Q: The target is a DUF302 domain-containing protein from Pseudomonadota, with this sequence: MKMVRVLFAGAVAILWAGAASADVVSAKAKGSYGEVKDSVVLAIQAKGFKIDYTAHIGNMLERTGKDVGSTKRVFGNAEALQFCSAVVSRKMMEDKASNIAYCPYVIALYTLPDDPKTVYVVYRRGLPDVDALLAGIVKEALQ

The starting minibinder is: SSEIEDMLNAVRIVVYERAGMGDDPNFIAYQQQQQQQGGARQEALQEIFAKLTPEELLEFFKELLELKREQA

Backbone model:
């Protein structure tokens, strides 16, 4: 049993590396981080959403790097915008309470340290209707 | 700063407030910087842009970005 668990963990790690790239939708734009972020915030607002929380992921990694013994700088800038629809998300959870796992919606943005003028705009696939909504927001923001 | 940059900065402030990001510390710091640099001009631009719908503001922001690229 212990040997089988180790083999599954090793195989899962390899599969997760490949599956992680398949589960993430990634778009990129040339421009400053701030301008691309503004476009994304505008596109979210144009759908009638409010951003409930912004996770400052790049700042968190910078603050915590020495606590975990890491000095590698992963991002130039990195943030995750978290938003829900009060109407749509409520209906989803009234229908099936476990749909709480699909709220909030998240669109993340980041730059790499060596290329600050390429901004990545990313989200994870989940429910098809949410995926279509997020794809539409990103398309509108990056046009 | 150019007139286009002043307008882009004012649009950002209107948009972020409307999106519910008014309590974000990075945004608060940015607002303070713009007030110090722009003052009454920034307030006037923000008042104008606050009258636009989200769709109108998105269209105008795209036009401002295009104009900025043409200046480069």
């Amino acid at each position: 049993m212990k040997m089988v668990r180790v083999l599954f963990a090793g195989a899962v790690a390899i599969l997760w590396a490949g599956a992680a790239s398949a589960d993430v939708v990634s778009a990129k734009a040339k421009g400053s981080y701030g301008e691309v972020k503004d476009s994304v915030v505008l596109a979210i607002q144009a759908k009638g959403f409010k951003i409930d929380y912004t996770a400052h992921i790049g700042n968190m990694l910078e603050r915590t790097g020495k606590d975990v013994g890491s000095t590698k700088r992963v991002f130039g800038n990195a943030e995750a915008l978290q938003f829900c629809s009060a109407v749509v998300s409520r209906k989803m959870m009234e229908d099936k309470a476990s749909n709480i796992a699909y709220c909030p919606y998240v669109i993340a943005l980041y730059t790499l340290p060596d290329d600050p003028k390429t901004v990545y705009v990313v989200y994870r696939r989940g429910l098809p209707d949410v995926d279509a909504l997020l794809a539409g927001i990103v398309k509108e923001a990056l046009q | 700063s150019s007139e286009i940059e002043d307008m882009l900065n004012a649009v950002r402030i209107v948009v972020y407030e409307r999106a519910g990001m008014g309590d974000d510390p990075n945004f608060i710091a940015y607002q303070q910087q713009q007030q110090q640099q722009g003052g009454a001009r920034q307030e006037a631009l923000q008042e104008i842009f606050a009258k636009l719908t989200p769709e109108e503001l998105l269209e105008f922001f795209k036009e401002l970005l295009e104009l900025k690229r043409e200046q480069a």

A: Every structure and outcome here comes from a computer prediction, and none from a laboratory measurement.

Q: What happens in the first trial, with binder mutations Arg18 to Leu in helix 1 and Lys62 to Gln in helix 4?

A: The design scores about level with the parent sequence, the best so far, which stays. Leu18 keeps arginine's contact with target Gln45 and its backbone hydrogen bond to Lys50. Gln62 still hydrogen-bonds to the backbone of target Glu140 but gives up the salt bridge. Neither positive charge seems essential, although opposing effects could cancel.

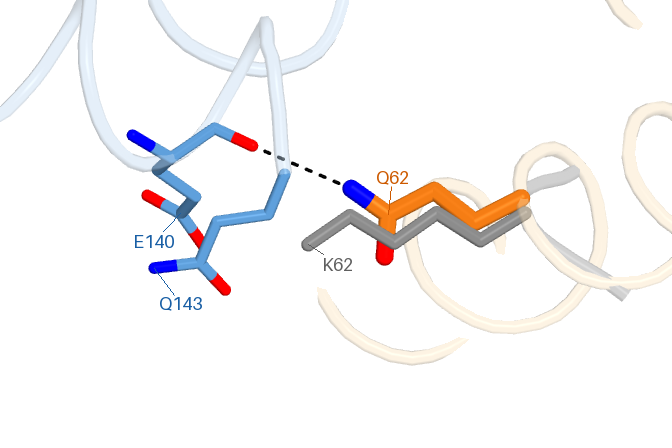
Lys62 to Gln near target Glu140 and Gln143, with the old side chain in gray, the new one in orange and target residues in blue. Only one of the repeated predictions is pictured each time, with dashes for its possible hydrogen bonds; some don't hold up in repeat predictions, and the text doesn't count them.

Q: What about Arg12 to Phe with Tyr16 to Arg, both in helix 1?

A: Predicted binding is far weaker. In the parent sequence, Arg12 forms a salt bridge with target Asp38, while Tyr16 hydrogen-bonds to that aspartate and lies against Lys37 and Val41. The variant cannot be placed reliably. Disturbing both partners of Asp38 is a plausible cause, but their shares cannot be separated.

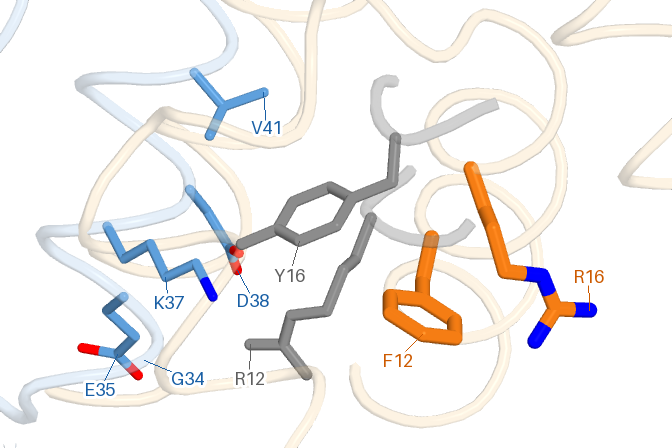
Arg12 to Phe and Tyr16 to Arg, overlaid on the earlier pose near target Gly34, Glu35, Lys37, Asp38 and Val41.

Q: How does Gln35 to Ala, in helix 2, fare?

A: It scores far above the parent sequence and is carried forward. Neither side chain has a lasting contact with the target, yet binder Asn26 now rests against target His56 and hydrogen-bonds to it. Alanine favors helices and may help position helix 2, though the contacts do not establish that.

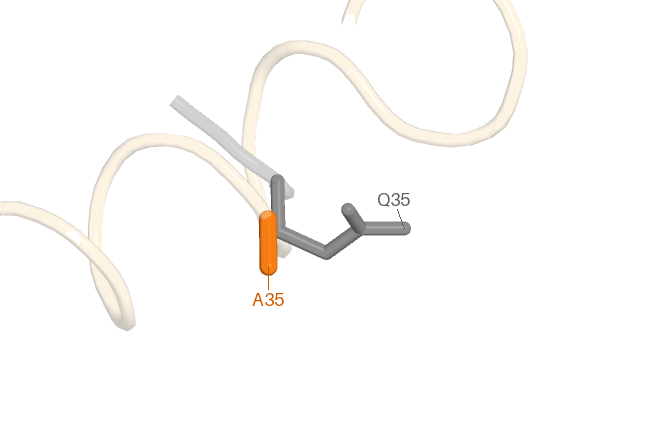
Gln35 to Ala, with no target residue near enough to draw.

Q: And Tyr16 to Phe together with Lys68 to Tyr, in helix 4?

A: The pair scores far below the parent sequence. Phenylalanine lacks the hydroxyl that bonds to target Asp38, and tyrosine cannot replace the salt bridge from Lys68 to target Glu35. Either loss could matter, and the modelled placement is too uncertain to show new contacts.

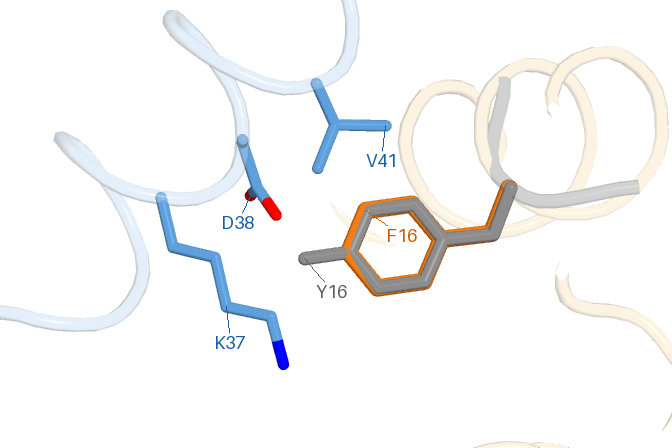
Tyr16 to Phe beside target Lys37, Asp38 and Val41.

Q: What does Gly20 to Ala do, in the loop after helix 1?

A: It makes predicted binding far weaker. Gly20 only grazes target Lys50 and Ile51, and with alanine no dependable binding arrangement emerges. Glycine can adopt backbone angles that strain other residues, so this turn may need its flexibility.

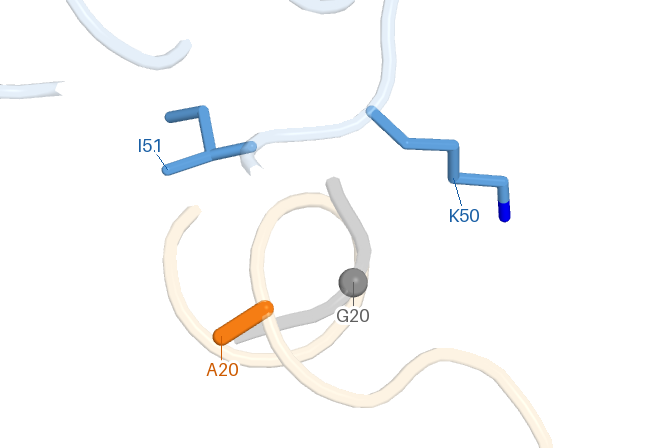
Gly20 to Ala, overlaid on the earlier pose near target Lys50 and Ile51.

Q: Next is Ala19 to Leu, at the end of helix 1, with Leu58 to Met in helix 4.

A: That scores below the parent sequence. Leu19 touches target Gln45 but loses alanine's backbone hydrogen bond with Ile51. Met58 keeps leucine's contacts with target Leu42 and Glu140 and also reaches Ala43 and Ala46. Meanwhile, binder Tyr16 no longer nestles against Lys37 and Asp38. Helix 1 may be displaced, but this trial cannot assign blame to either mutation.

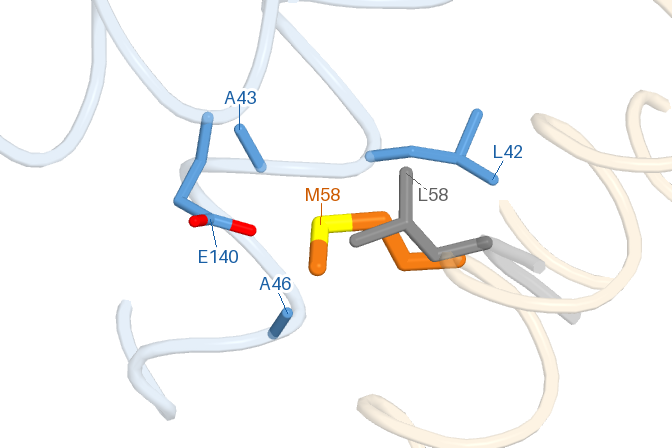
Leu58 to Met among target Leu42, Ala43, Ala46 and Glu140.

Q: What about Leu58 to Gln on its own?

A: Predicted binding is stronger, and this becomes the parent sequence. Gln58 preserves the contacts with target Leu42 and Glu140 and adds a hydrogen bond to Glu140. A slender side chain with a polar tip seems to suit this boundary between a greasy residue and a charged one.

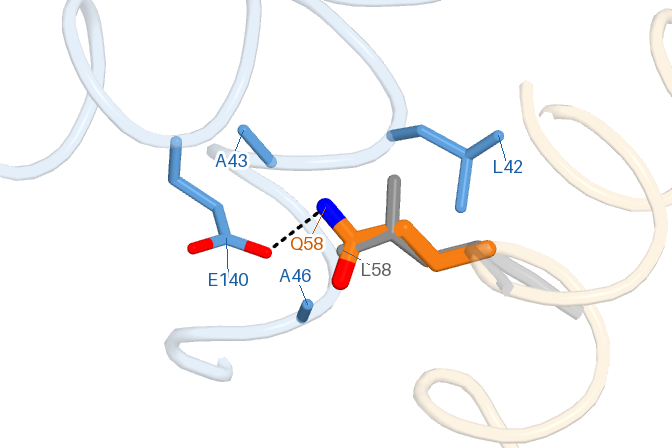
Leu58 to Gln with target Leu42, Ala43, Ala46 and Glu140.

Q: How does Gly20 to Asp compare?

A: It falls far below the parent sequence. Asp20 only brushes target Lys50, forming no salt bridge, and glycine's slight contact with Ile51 is gone. Binder Tyr16 loses its fit against Lys37 and Val41. Binder Asp24 gains a salt bridge to Lys37 but sits near the like-charged Glu79. Since alanine also scores poorly, the loop probably depends on glycine's shape.

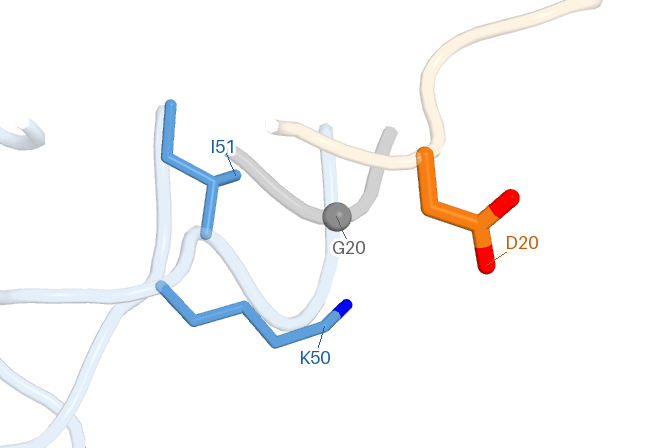
Gly20 to Asp next to target Lys50 and Ile51.

Q: What follows from Gln58 to Tyr?

A: Weaker predicted binding. Tyrosine retains the contacts with target Leu42 and Glu140, including the hydrogen bond, and reaches Ala46. However, binder Val15 loses touch with Val41, and binder Pro54 with Gln45. The ring may shift its neighbors, so a hydrogen bond at position 58 is apparently not enough.

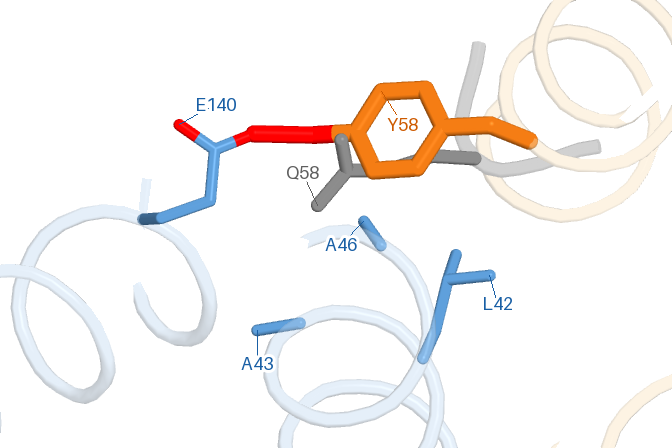
Gln58 to Tyr amid target Leu42, Ala43, Ala46 and Glu140.

Q: And Val15 to Ala in helix 1, paired with Glu55 to Lys in helix 4?

A: This scores above the parent sequence, and both mutations are kept. Val15 touches target Val41 and Leu42, whereas Ala15 touches only Leu42. Glu55 skims target Ala46, and Lys55 has no persistent partner. Elsewhere, binder Val11 meets Leu42, Ala19 settles against Ile51, and Pro54 gains a backbone hydrogen bond with Gln45, while Arg18 and Ala19 leave Gln45. The smaller alanine may let the helices sit closer, but the charge reversal could also contribute.

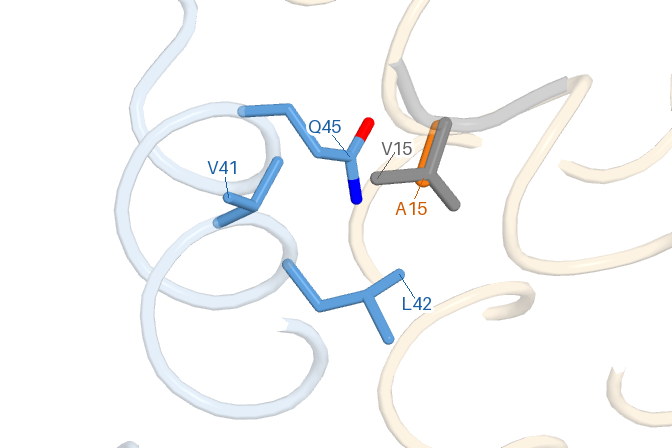
Val15 to Ala facing target Val41, Leu42 and Gln45.

Q: What is the effect of Pro54 to Tyr, near the start of helix 4?

A: Predicted binding weakens. Tyrosine keeps proline's contacts with target Gln45 and Ala46 and extends to Gly48, but the backbone hydrogen bond with Gln45 disappears. Binder Gln58 also loses contact with Ala46. Compact, rigid proline probably seats this end of the helix better.

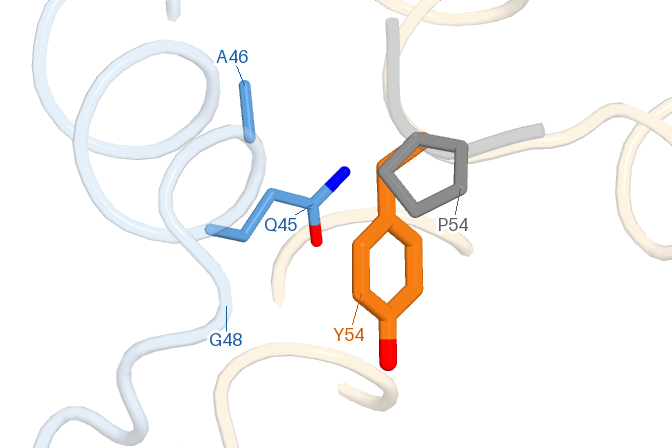
Pro54 to Tyr by target Gln45, Ala46 and Gly48.

Q: How about Phe61 to Lys, in the middle of helix 4?

A: It scores far below the parent sequence. The phenylalanine ring lies across target Asp38, Ser39 and Leu42. Lysine still touches Asp38 and Leu42, and hydrogen-bonds to Ser39 and the backbone of Glu35. But binder Val11 loses Leu42, and Pro54 loses its hydrogen bond. The new polar bonds apparently cannot replace a broad hydrophobic surface.

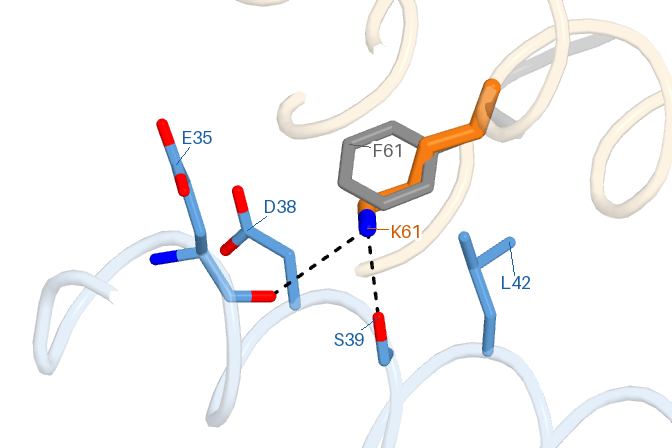
Phe61 to Lys, with the old binder overlaid on the new pose, near target Glu35, Asp38, Ser39 and Leu42.

Q: What does Ala19 to Leu do by itself?

A: Predicted binding is far weaker. This time leucine keeps the backbone hydrogen bond with target Ile51 and spreads its contacts over Val41, Ile44, Gln45 and Lys50. Yet binder Met21 loses Val41, and Tyr16 fits less closely against Asp38. Both designs with Leu19 score below their parent sequences, suggesting that bulk here disturbs the neighbors more than it helps.

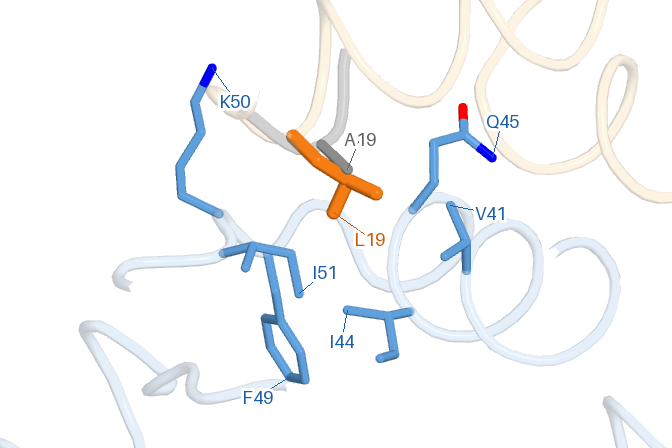
Ala19 to Leu among target Val41, Ile44, Gln45, Phe49, Lys50 and Ile51.

Q: And Arg12 to Asn?

A: The variant scores far below the parent sequence. Short, neutral asparagine cannot reproduce the salt bridge to target Asp38, and the binder's position becomes uncertain. This mutation stands alone, so it shows that the prediction depends on Arg12, probably for its charge and reach.

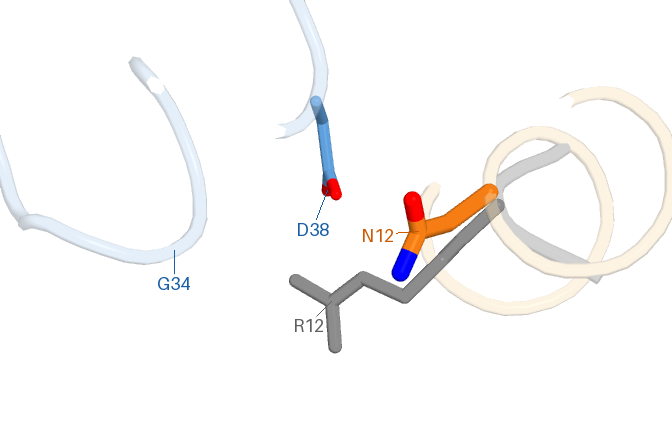
Arg12 to Asn, overlaid on the earlier pose near target Gly34 and Asp38.

Q: What about Arg12 to Lys with Lys62 to Tyr?

A: Together they weaken predicted binding. Lys12 keeps the salt bridge to target Asp38. Tyr62 trades the hydrogen bond to the Glu140 backbone for one to the Ser39 backbone, and leans on Ser39 and Gln143. Binder Val11 loses Leu42, and Tyr16 loses Lys37. Either mutation could be responsible, though the milder decline than with Asn12 fits a need for positive charge there.

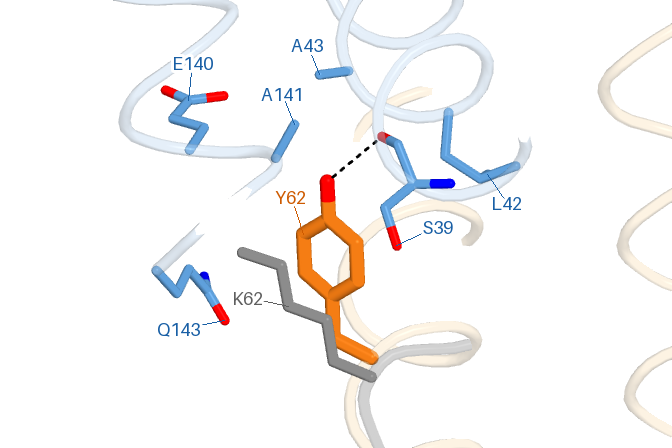
Lys62 to Tyr with target Ser39, Leu42, Ala43, Glu140, Ala141 and Gln143.

Q: How does Phe61 to Arg fare?

A: It scores below the parent sequence, though less severely than lysine. Arginine likewise touches target Asp38 and Leu42 and hydrogen-bonds to Ser39 and the Glu35 backbone. Again Val11 loses Leu42 and Pro54 loses its hydrogen bond. Arginine's flat end may partly mimic a ring, but the contacts do not explain the difference.

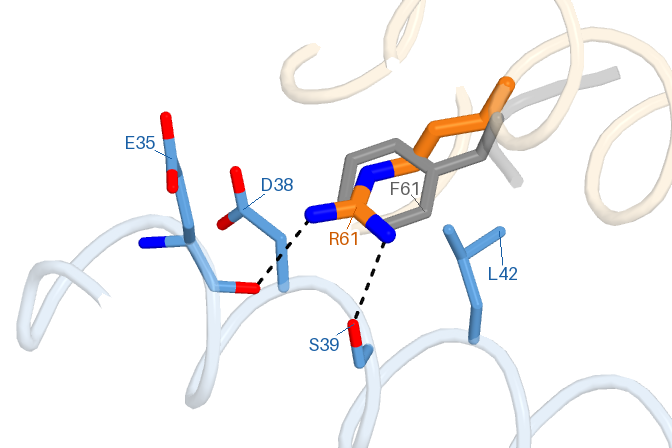
Phe61 to Arg against target Glu35, Asp38, Ser39 and Leu42.

Q: Which design is best overall?

A: The one carrying Val15 to Ala, Gln35 to Ala, Glu55 to Lys and Leu58 to Gln. It scores far above the start and has a confidently predicted interface. Its sequence is: SSEIEDMLNAVRIVAYERAGMGDDPNFIAYQQQQAQQGGARQEALQEIFAKLTPKELQEFFKELLELKREQA

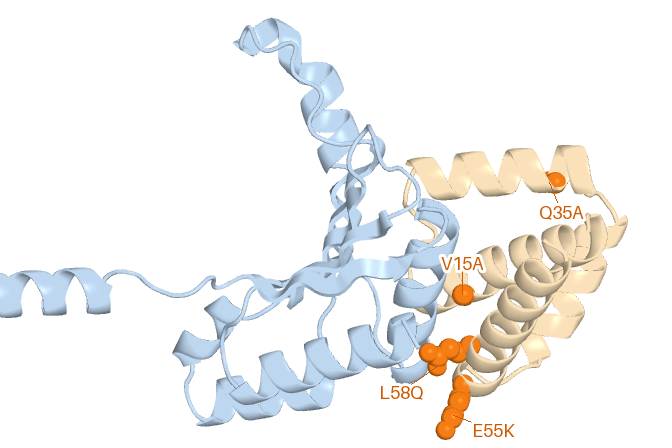
The whole final complex, with the target in pale blue, the binder in pale orange and side chains that differ from the start as orange spheres.

Q: What does this target want from a binder?

A: The predictions favor binder helices 1 and 4 lying along the target helix that carries Asp38 and Leu42. Asp38 is best met by a long positive side chain, Arg12, with Tyr16 hydrogen-bonding alongside. Leu42 is covered by binder Val11, Ala15, Leu57, Gln58 and Phe61, and the ring at 61 outperforms both charged replacements. Glutamine is the preferred residue tried at 58, although its hydrogen bond to Glu140 is absent from the final model.

Small residues are favored where the backbones approach: Ala19 against target Ile51, Gly20 in the turn, and Pro54 at target Gln45. Around the edges, binder Asp24 and Asn26 bond to His56, Lys62 to the Glu140 backbone, and Lys68 to Glu35, though none is tested alone. Away from the target, alanine is favored over glutamine at 35.

The predictions argue against removing the charge at 12, replacing Gly20, putting a charge at 61, or adding bulk at 19, 54 or 58. Larger side chains there touch more of the target, yet those designs lose neighboring contacts and score lower.